# Shaping a minibinder around a loop tyrosine

A tyrosine on a surface loop stands out at this site, offering a broad ring to lean against and a hydroxyl for hydrogen bonding. It belongs to the target, a bacterial VOC domain-containing protein, and the binder is an 84-residue helical miniprotein. Nothing here is measured in a lab: the structures are predicted, and every effect is judged from a computed rating of the interface.

Target sequence: MIEPRIDHVGLNVSDLEESIEFYSLLFGFHVIEKWDEPKQAFVGKDRVVLGLMESPDYNFRSYTKAHIAFPCRPSAFGGIVDKVNELASEIVSGPKSQRGGESILFRDPSGNILEVCYPALIEAENET

Starting binder: MSVAEKADELLDTFSPEEMDELLDFVAEKYSLETLQAILEAGGNKAKPDTPAELFMALLFDIDDNPEAAELLLEAAEEWKEANS

Predicted structure:
Amino acid sequence: MIEPRIDHVGLNVSDLEESIEFYSLLFGFHVIEKWDEPKQAFVGKDRVVLGLMESPDYNFRSYTKAHIAFPCRPSAFGGIVDKVNELASEIVSGPKSQRGGESILFRDPSGNILEVCYPALIEAENET
Amino acid sequence: MSVAEKADELLDTFSPEEMDELLDFVAEKYSLETLQAILEAGGNKAKPDTPAELFMALLFDIDDNPEAAELLLEAAEEWKEANS
Repeated sequence: MIEPRIDHVGLNVSDLEESIEFYSLLFGFHVIEKWDEPKQAFVGKDRVVLGLMESPDYNFRSYTKAHIAFPCRPSAFGGIVDKVNELASEIVSGPKSQRGGESILFRDPSGNILEVCYPALIEAENET
Repeated sequence: MSVAEKADELLDTFSPEEMDELLDFVAEKYSLETLQAILEAGGNKAKPDTPAELFMALLFDIDDNPEAAELLLEAAEEWKEANS
């Protein structure tokens, strides 16, 4: 029997160093482990880990709605929108009201779609 | 079925190449200002200024924005009729 939880999410990126910097500036992620051949890295903070796998030919533009969503505190949402704009990220949708809170969907430098939203679907256990 | 459900169902039949053609068809049929106004009316504060960005934002808004859903359904139906 498996008790599933997300250990990490793998993403193709077009330029590994650019993507490491992007996730560091946006979320404060640190390099956990990094390789030069093939070029890839695990980046993360706390219990969130992304696997960034460099593919210089990665230019996928998809009409899919597939994305990764990260929760934020309501008070932090405006600052995240400001960071998204400062990073010159392509906004796909939002900011807009959703689920009694707000949501923004945007692309990382490689075209992967991210969401930041509140309220979270899953409450933090330390707050019970 | 709701207009959003009809739009999603029809668009699921489009290949990626057909979606590119639909994008061009929508961009030819509607001004940037019209597409931007539809997004704003649905509460979407994105400010895209290219046809590709506007089309993608409309696709994401289908479930939350009846005008976006109606536009995409009508365009997809017209495209299929012209290209079938």

The tyrosine is the target's Y63. At the start, binder residues M19, D20 and L23 from helix 2 and F55, M56 and L59 from helix 4 surround it. The binder's F60 lies against a mostly nonpolar patch formed by the target's K65, V92, S93, L105 and I113. Binder residues 44–46 follow the target's 93–98 loop, whose K96 forms salt bridges with the binder's D61 and D64. Each variant is made from the best design so far and compared with it.

## Helix 4 and the loop before it

What happens when helix 4 takes E53D/M56I? The variant is computed to be unfavorable, and the starting design stays. The binder's E53 sits near the like charge of the target's E90, while M56 rests against Y63. Aspartate keeps the charge on a shorter arm, and isoleucine replaces a flexible chain with a branched one. Both suit a helix less well, which may matter, but the variant has no reliable predicted placement and neither change can be singled out.

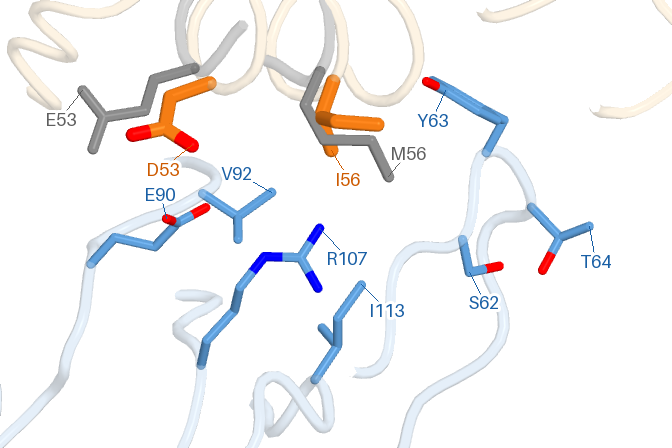
M56I and E53D near the target's Y63, E90 and V92, with old side chains in gray, new ones in orange and target residues in blue. These views use one predicted model apiece and draw its polar contacts as dashes; a bond that most other predictions lack is treated as absent in the text.

How does N44T fare in the binder's loop? It scores about level with the starting design and is not kept. N44 hydrogen-bonds to the target's S93 and the backbone of G94, whereas the shorter threonine only grazes P95 and K96. Those bonds seem dispensable, perhaps because water can take their place.

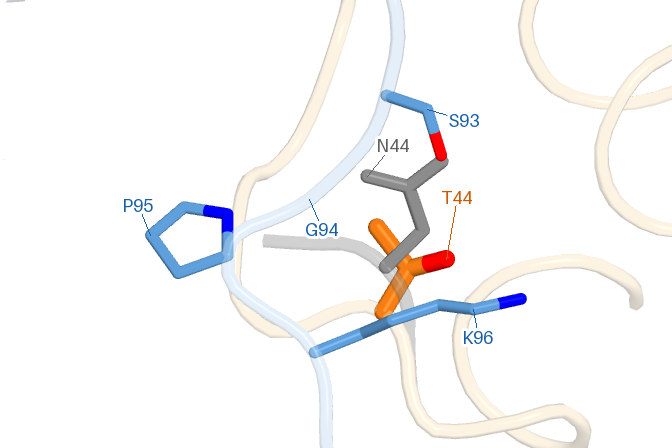
N44T beside the target's S93, G94, P95 and K96.

What about A46G/F60W, which shrinks one residue and enlarges another? This pair is computed to be favorable and becomes the best design so far. In the binder's loop, glycine gives up alanine's backbone hydrogen bond to the target's G94 and only brushes G94 and P95. On helix 4, tryptophan keeps phenylalanine's contacts with K65, V92, S93 and L105, trades I113 for H67, and adds a hydrogen bond from its backbone to K65. A larger ring plausibly covers this patch better, but glycine could also help by freeing the loop, so the credit belongs to the pair.

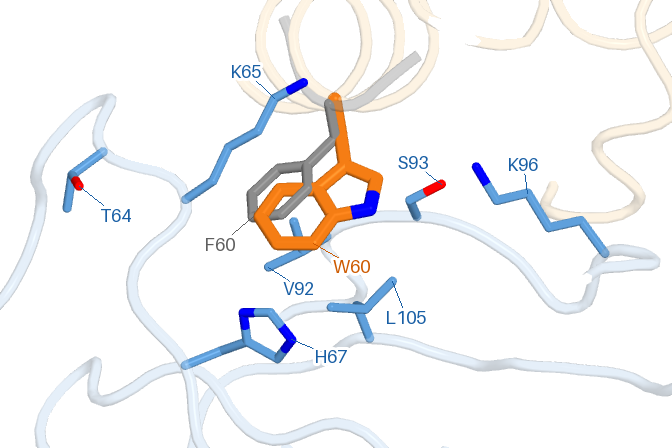
F60W among the target's K65, H67, V92, S93 and L105.

## The margins of the interface

Does a charge on helix 2, from L23K, make a difference? The change is computed to be neutral and is left behind. By now the binder's L23 is only at the fringe of the target's Y63, and lysine is equally peripheral, probably leaving its charge in water. Elsewhere, the binder's G43 gains a backbone hydrogen bond with S97 while K45 loses its packing against P95.

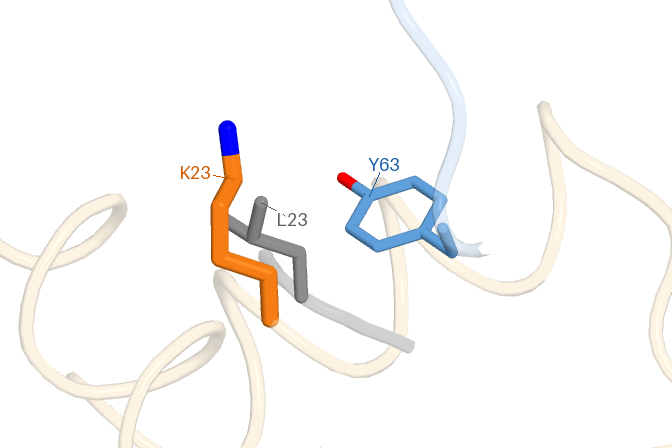
L23K near the target's Y63.

And a ring in the binder's loop, with N44H? It is expected neither to help nor to hurt, so asparagine stays. Histidine lies against the target's K96 in place of bonding to S93 and G94. Around it, the binder's G43 bonds to S97 and K45 forms a salt bridge with E102, while K45 loses P95 and D61 loses its bond to S93. As with threonine, the loop seems able to exchange contacts at little cost.

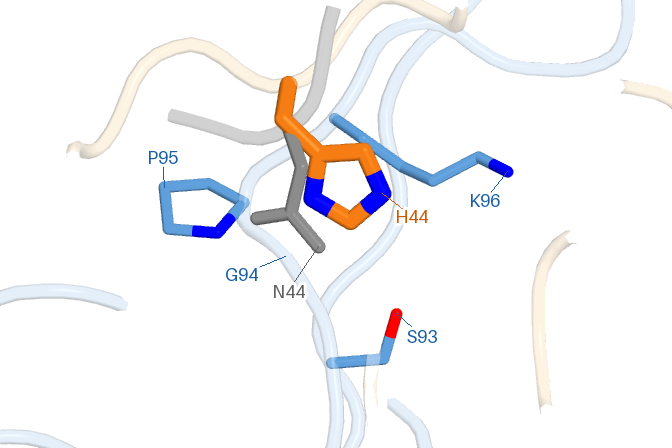
N44H alongside the target's S93, G94, P95 and K96.

What does a longer acid do in the loop after helix 4, with D64E? The variant scores much the same as the best design so far and is not adopted. Glutamate keeps the salt bridge to the target's K96 and adds some packing against it. A flexible lysine can probably meet either acid.

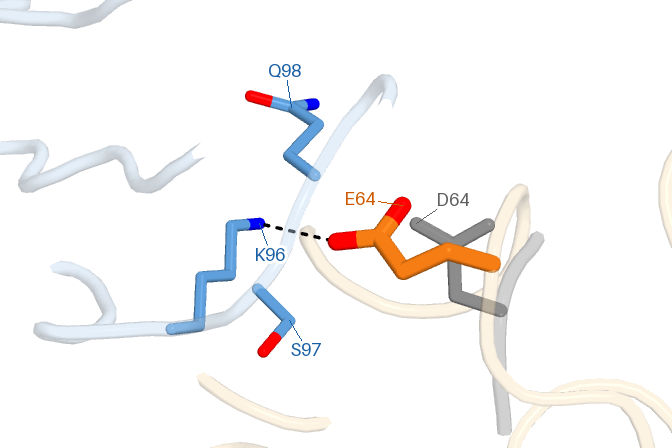
D64E with the target's K96, S97 and Q98.

## Along helix 4

How does the binder respond to G46N/M56L? The pair is expected to hurt, and it is dropped. Asparagine in the loop reaches the target's I91, where glycine had skimmed G94 and P95. On helix 4, methionine spans Y63 and V92, but leucine touches only V92. Losing the tyrosine contact is a plausible cost, though a side chain at 46 could also disturb the loop.

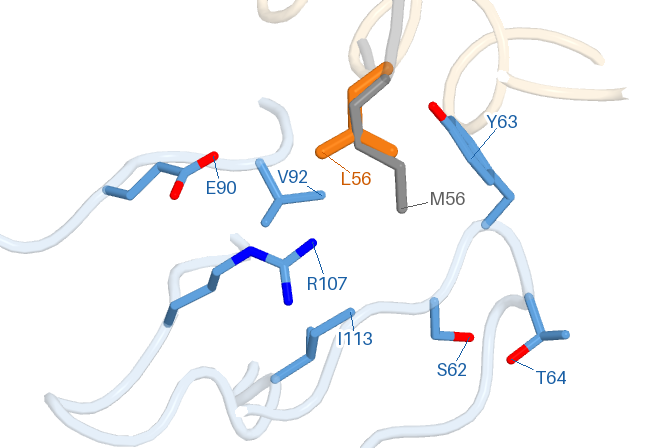
M56L near the target's Y63, E90 and V92.

What if helix 4 becomes more hydrophobic through E53L/F55W? The variant scores far below the best design so far, which stands. The binder's E53 lies against the target's E90 and F55 against Y63, and after the changes the binder cannot be placed with confidence. Leucine removes an acid from beside another acid, which looks sensible on paper. Tryptophan may be too bulky next to Y63, or leucine may be unsuitable, and this pair cannot tell us which.

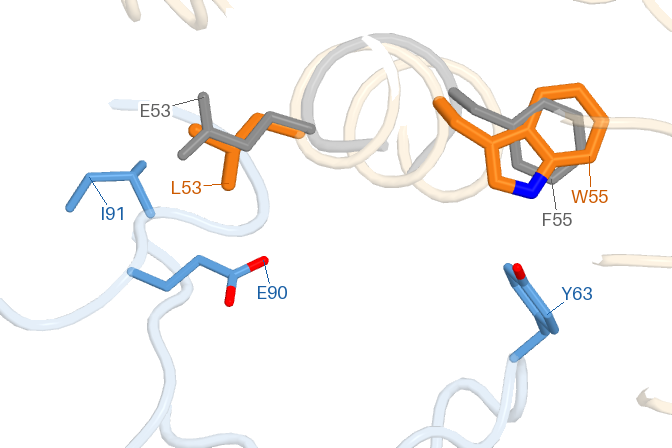
E53L and F55W by the target's Y63, E90 and I91.

## Around Y63 and the neighboring loop

Does P16I, early in helix 2, shift the balance? It is computed to have no real effect and is not carried forward. The binder's proline makes only glancing contact with the target's Y63, and isoleucine does the same with R61 and Y63. Extra nonpolar bulk apparently finds little to hold here.

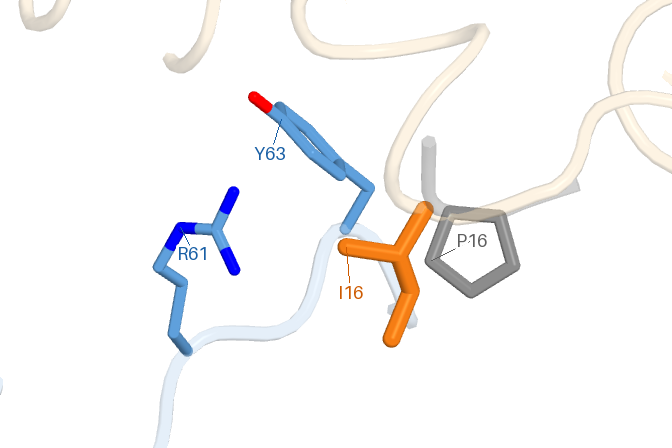
P16I near the target's R61 and Y63.

What comes of trading charge for a ring with D64Y? The variant scores on a par with the best design so far, and aspartate remains. The salt bridge to the target's K96 goes, and tyrosine instead lies against Q98 and hydrogen-bonds to it. Either the new contacts compensate or this binder position contributes little.

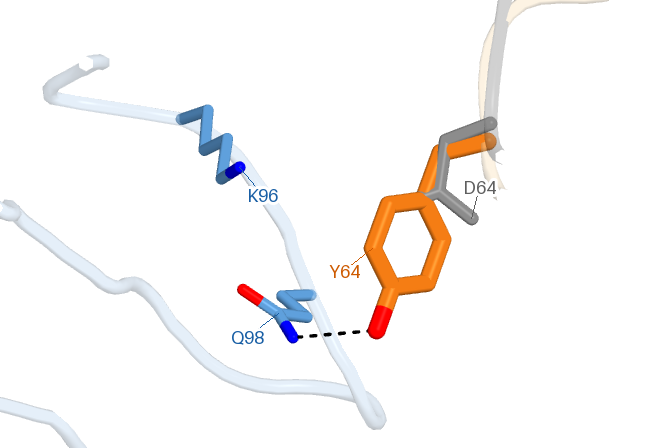
D64Y with the target's K96 and Q98.

How does a ring fare on helix 4, with L59Y? The change is expected to help, and it joins A46G/F60W in the best design so far. Leucine touches the target's Y63 and bonds to K65 through its own backbone. Tyrosine keeps both contacts, also packs along K65, and hydrogen-bonds to the backbone of Y63. The likely advantage is a side chain that offers both a flat surface and a polar tip to this loop. Nearby, the binder's D64 gains a bond to Q98 and W60 loses contact with S93.

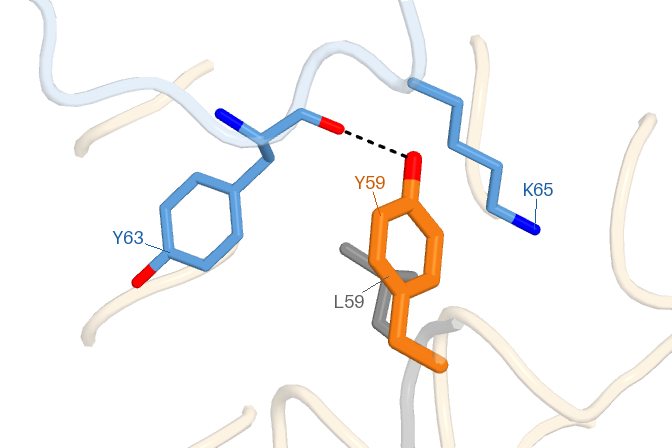
L59Y against the target's Y63 and K65.

What does tyrosine do one helical turn earlier, in F55Y? The variant scores below the best design so far and is discarded. Both rings rest against the target's Y63, so the contacts do not explain the drop. The added hydroxyl gains no hydrogen bond to the target and may be crowded or cut off from water. That would fit the earlier variant containing F55W, although this is the only isolated change at 55.

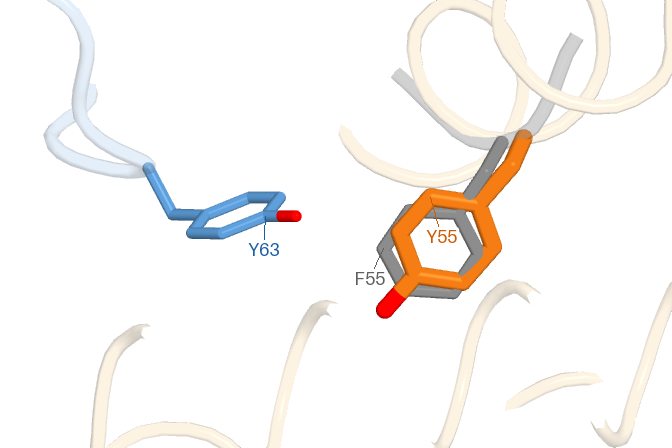
F55Y next to the target's Y63.

What follows from Y59F/W60D, at neighboring positions on helix 4? The pair is computed to be strongly unfavorable and is not kept. Phenylalanine lacks the hydroxyl available to bond with the backbone of the target's Y63. Aspartate replaces a large ring that by now contacts K65, H67, V92, L105 and I113. No dependable arrangement of the complex emerges. A small charged group on a mostly nonpolar patch is the likelier problem, even with K65 nearby, but the two changes are not separated.

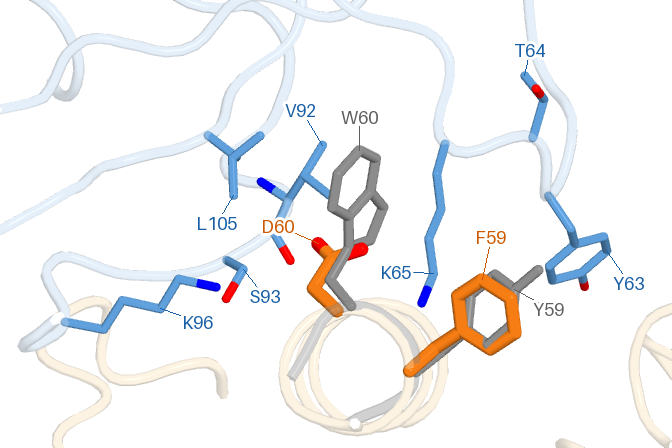
W60D and Y59F, laid onto the earlier design's pose, with the target's Y63, K65, V92 and L105.

What happens when the binder's loop takes G43K/G46D? These changes are expected to hurt badly, so both glycines stay. In the best design so far, G43 makes a backbone hydrogen bond with the target's S97, and G46 passes lightly over G94 and P95. The variant's position on the target is too uncertain to read contacts from. Glycine allows bends and close approaches that other residues resist, so either replacement could distort the loop.

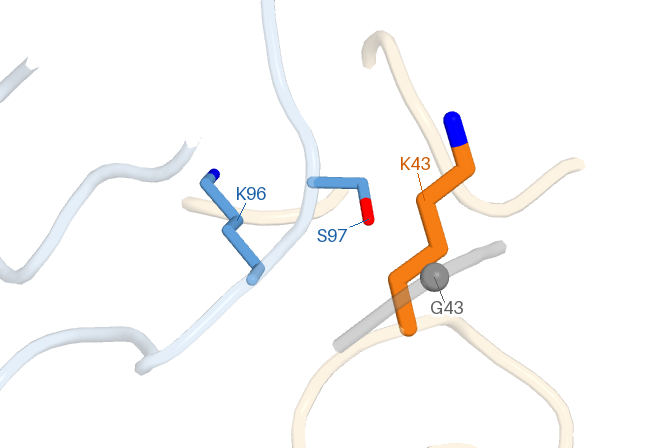
G43K beside the target's K96 and S97.

How does an acid early in helix 2 perform, with P16D? It scores above the best design so far and is carried forward. Where the binder's proline scarcely reaches the target's Y63, aspartate sits against S62 and Y63 and hydrogen-bonds to S62 and the Y63 backbone. Since isoleucine made no difference here, the gain probably comes from polar chemistry and not simply from removing proline.

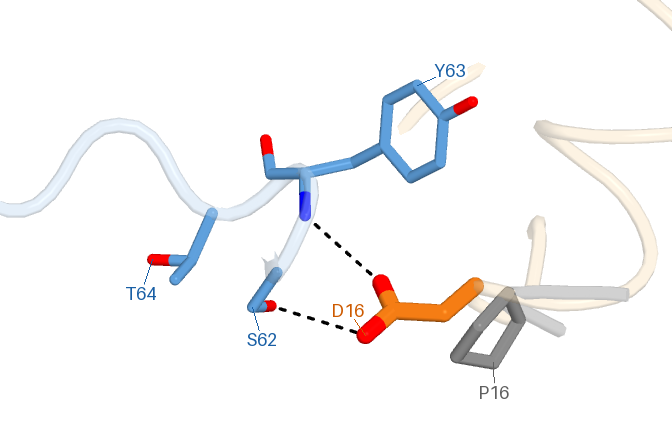
P16D with the target's S62, Y63 and T64.

Does D64E behave differently in this new setting? It is again computed to be neutral, and D64 is retained. Both acids hydrogen-bond to the target's Q98, and glutamate also packs against it. Meanwhile the binder's D16 gives up its S62 contacts and its bond to the Y63 backbone for a salt bridge with R61. This suggests that D16 has more than one useful partner and that its exact bonds are uncertain.

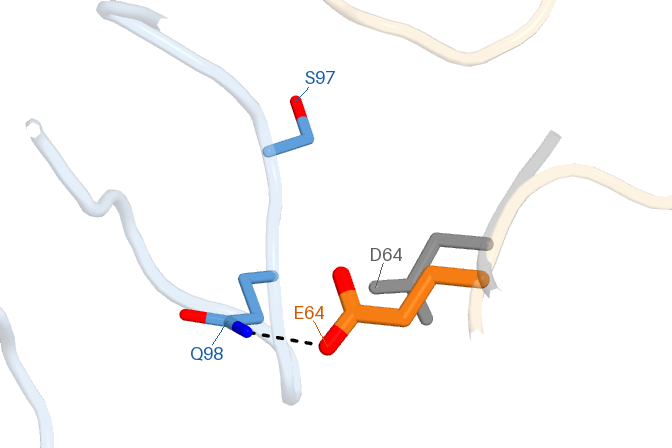
D64E near the target's S97 and Q98.

## The assembled interface

The best design overall carries P16D/A46G/L59Y/F60W. It scores far above the starting design, and its interface is predicted with confidence.

Final binder: MSVAEKADELLDTFSDEEMDELLDFVAEKYSLETLQAILEAGGNKGKPDTPAELFMALYWDIDDNPEAAELLLEAAEEWKEANS

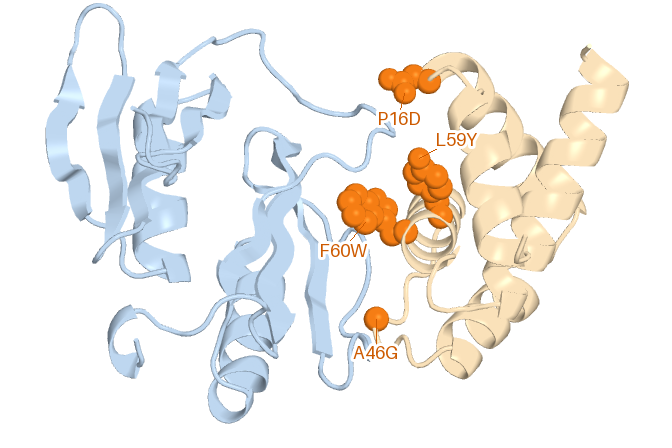
The whole final complex, with the target in pale blue, the binder in pale orange and side chains that differ from the start as orange spheres.

The predictions favor enclosing the target's Y63 with both nonpolar and polar contacts. The binder's M19, F55 and M56 supply nonpolar surface, D20 bonds to the tyrosine, and aspartate at 16 and tyrosine at 59 reach its backbone. Beside these, they favor a large aromatic at 60 over the target's K65, H67, V92, L105 and I113, with tryptophan arriving together with glycine at 46. Along the target's 93–98 loop, the favored design uses backbone bonds from G43 and K45, while D61 engages S93 and K96. Binder positions 23, 44 and 64 tolerate the substitutions tried.

The clearest single change to avoid is tyrosine at 55. The predictions also disfavor variants that put an acid at 60, replace the glycines at 43 or 46, or alter E53 or M56, though each of those changes is seen only as part of a pair.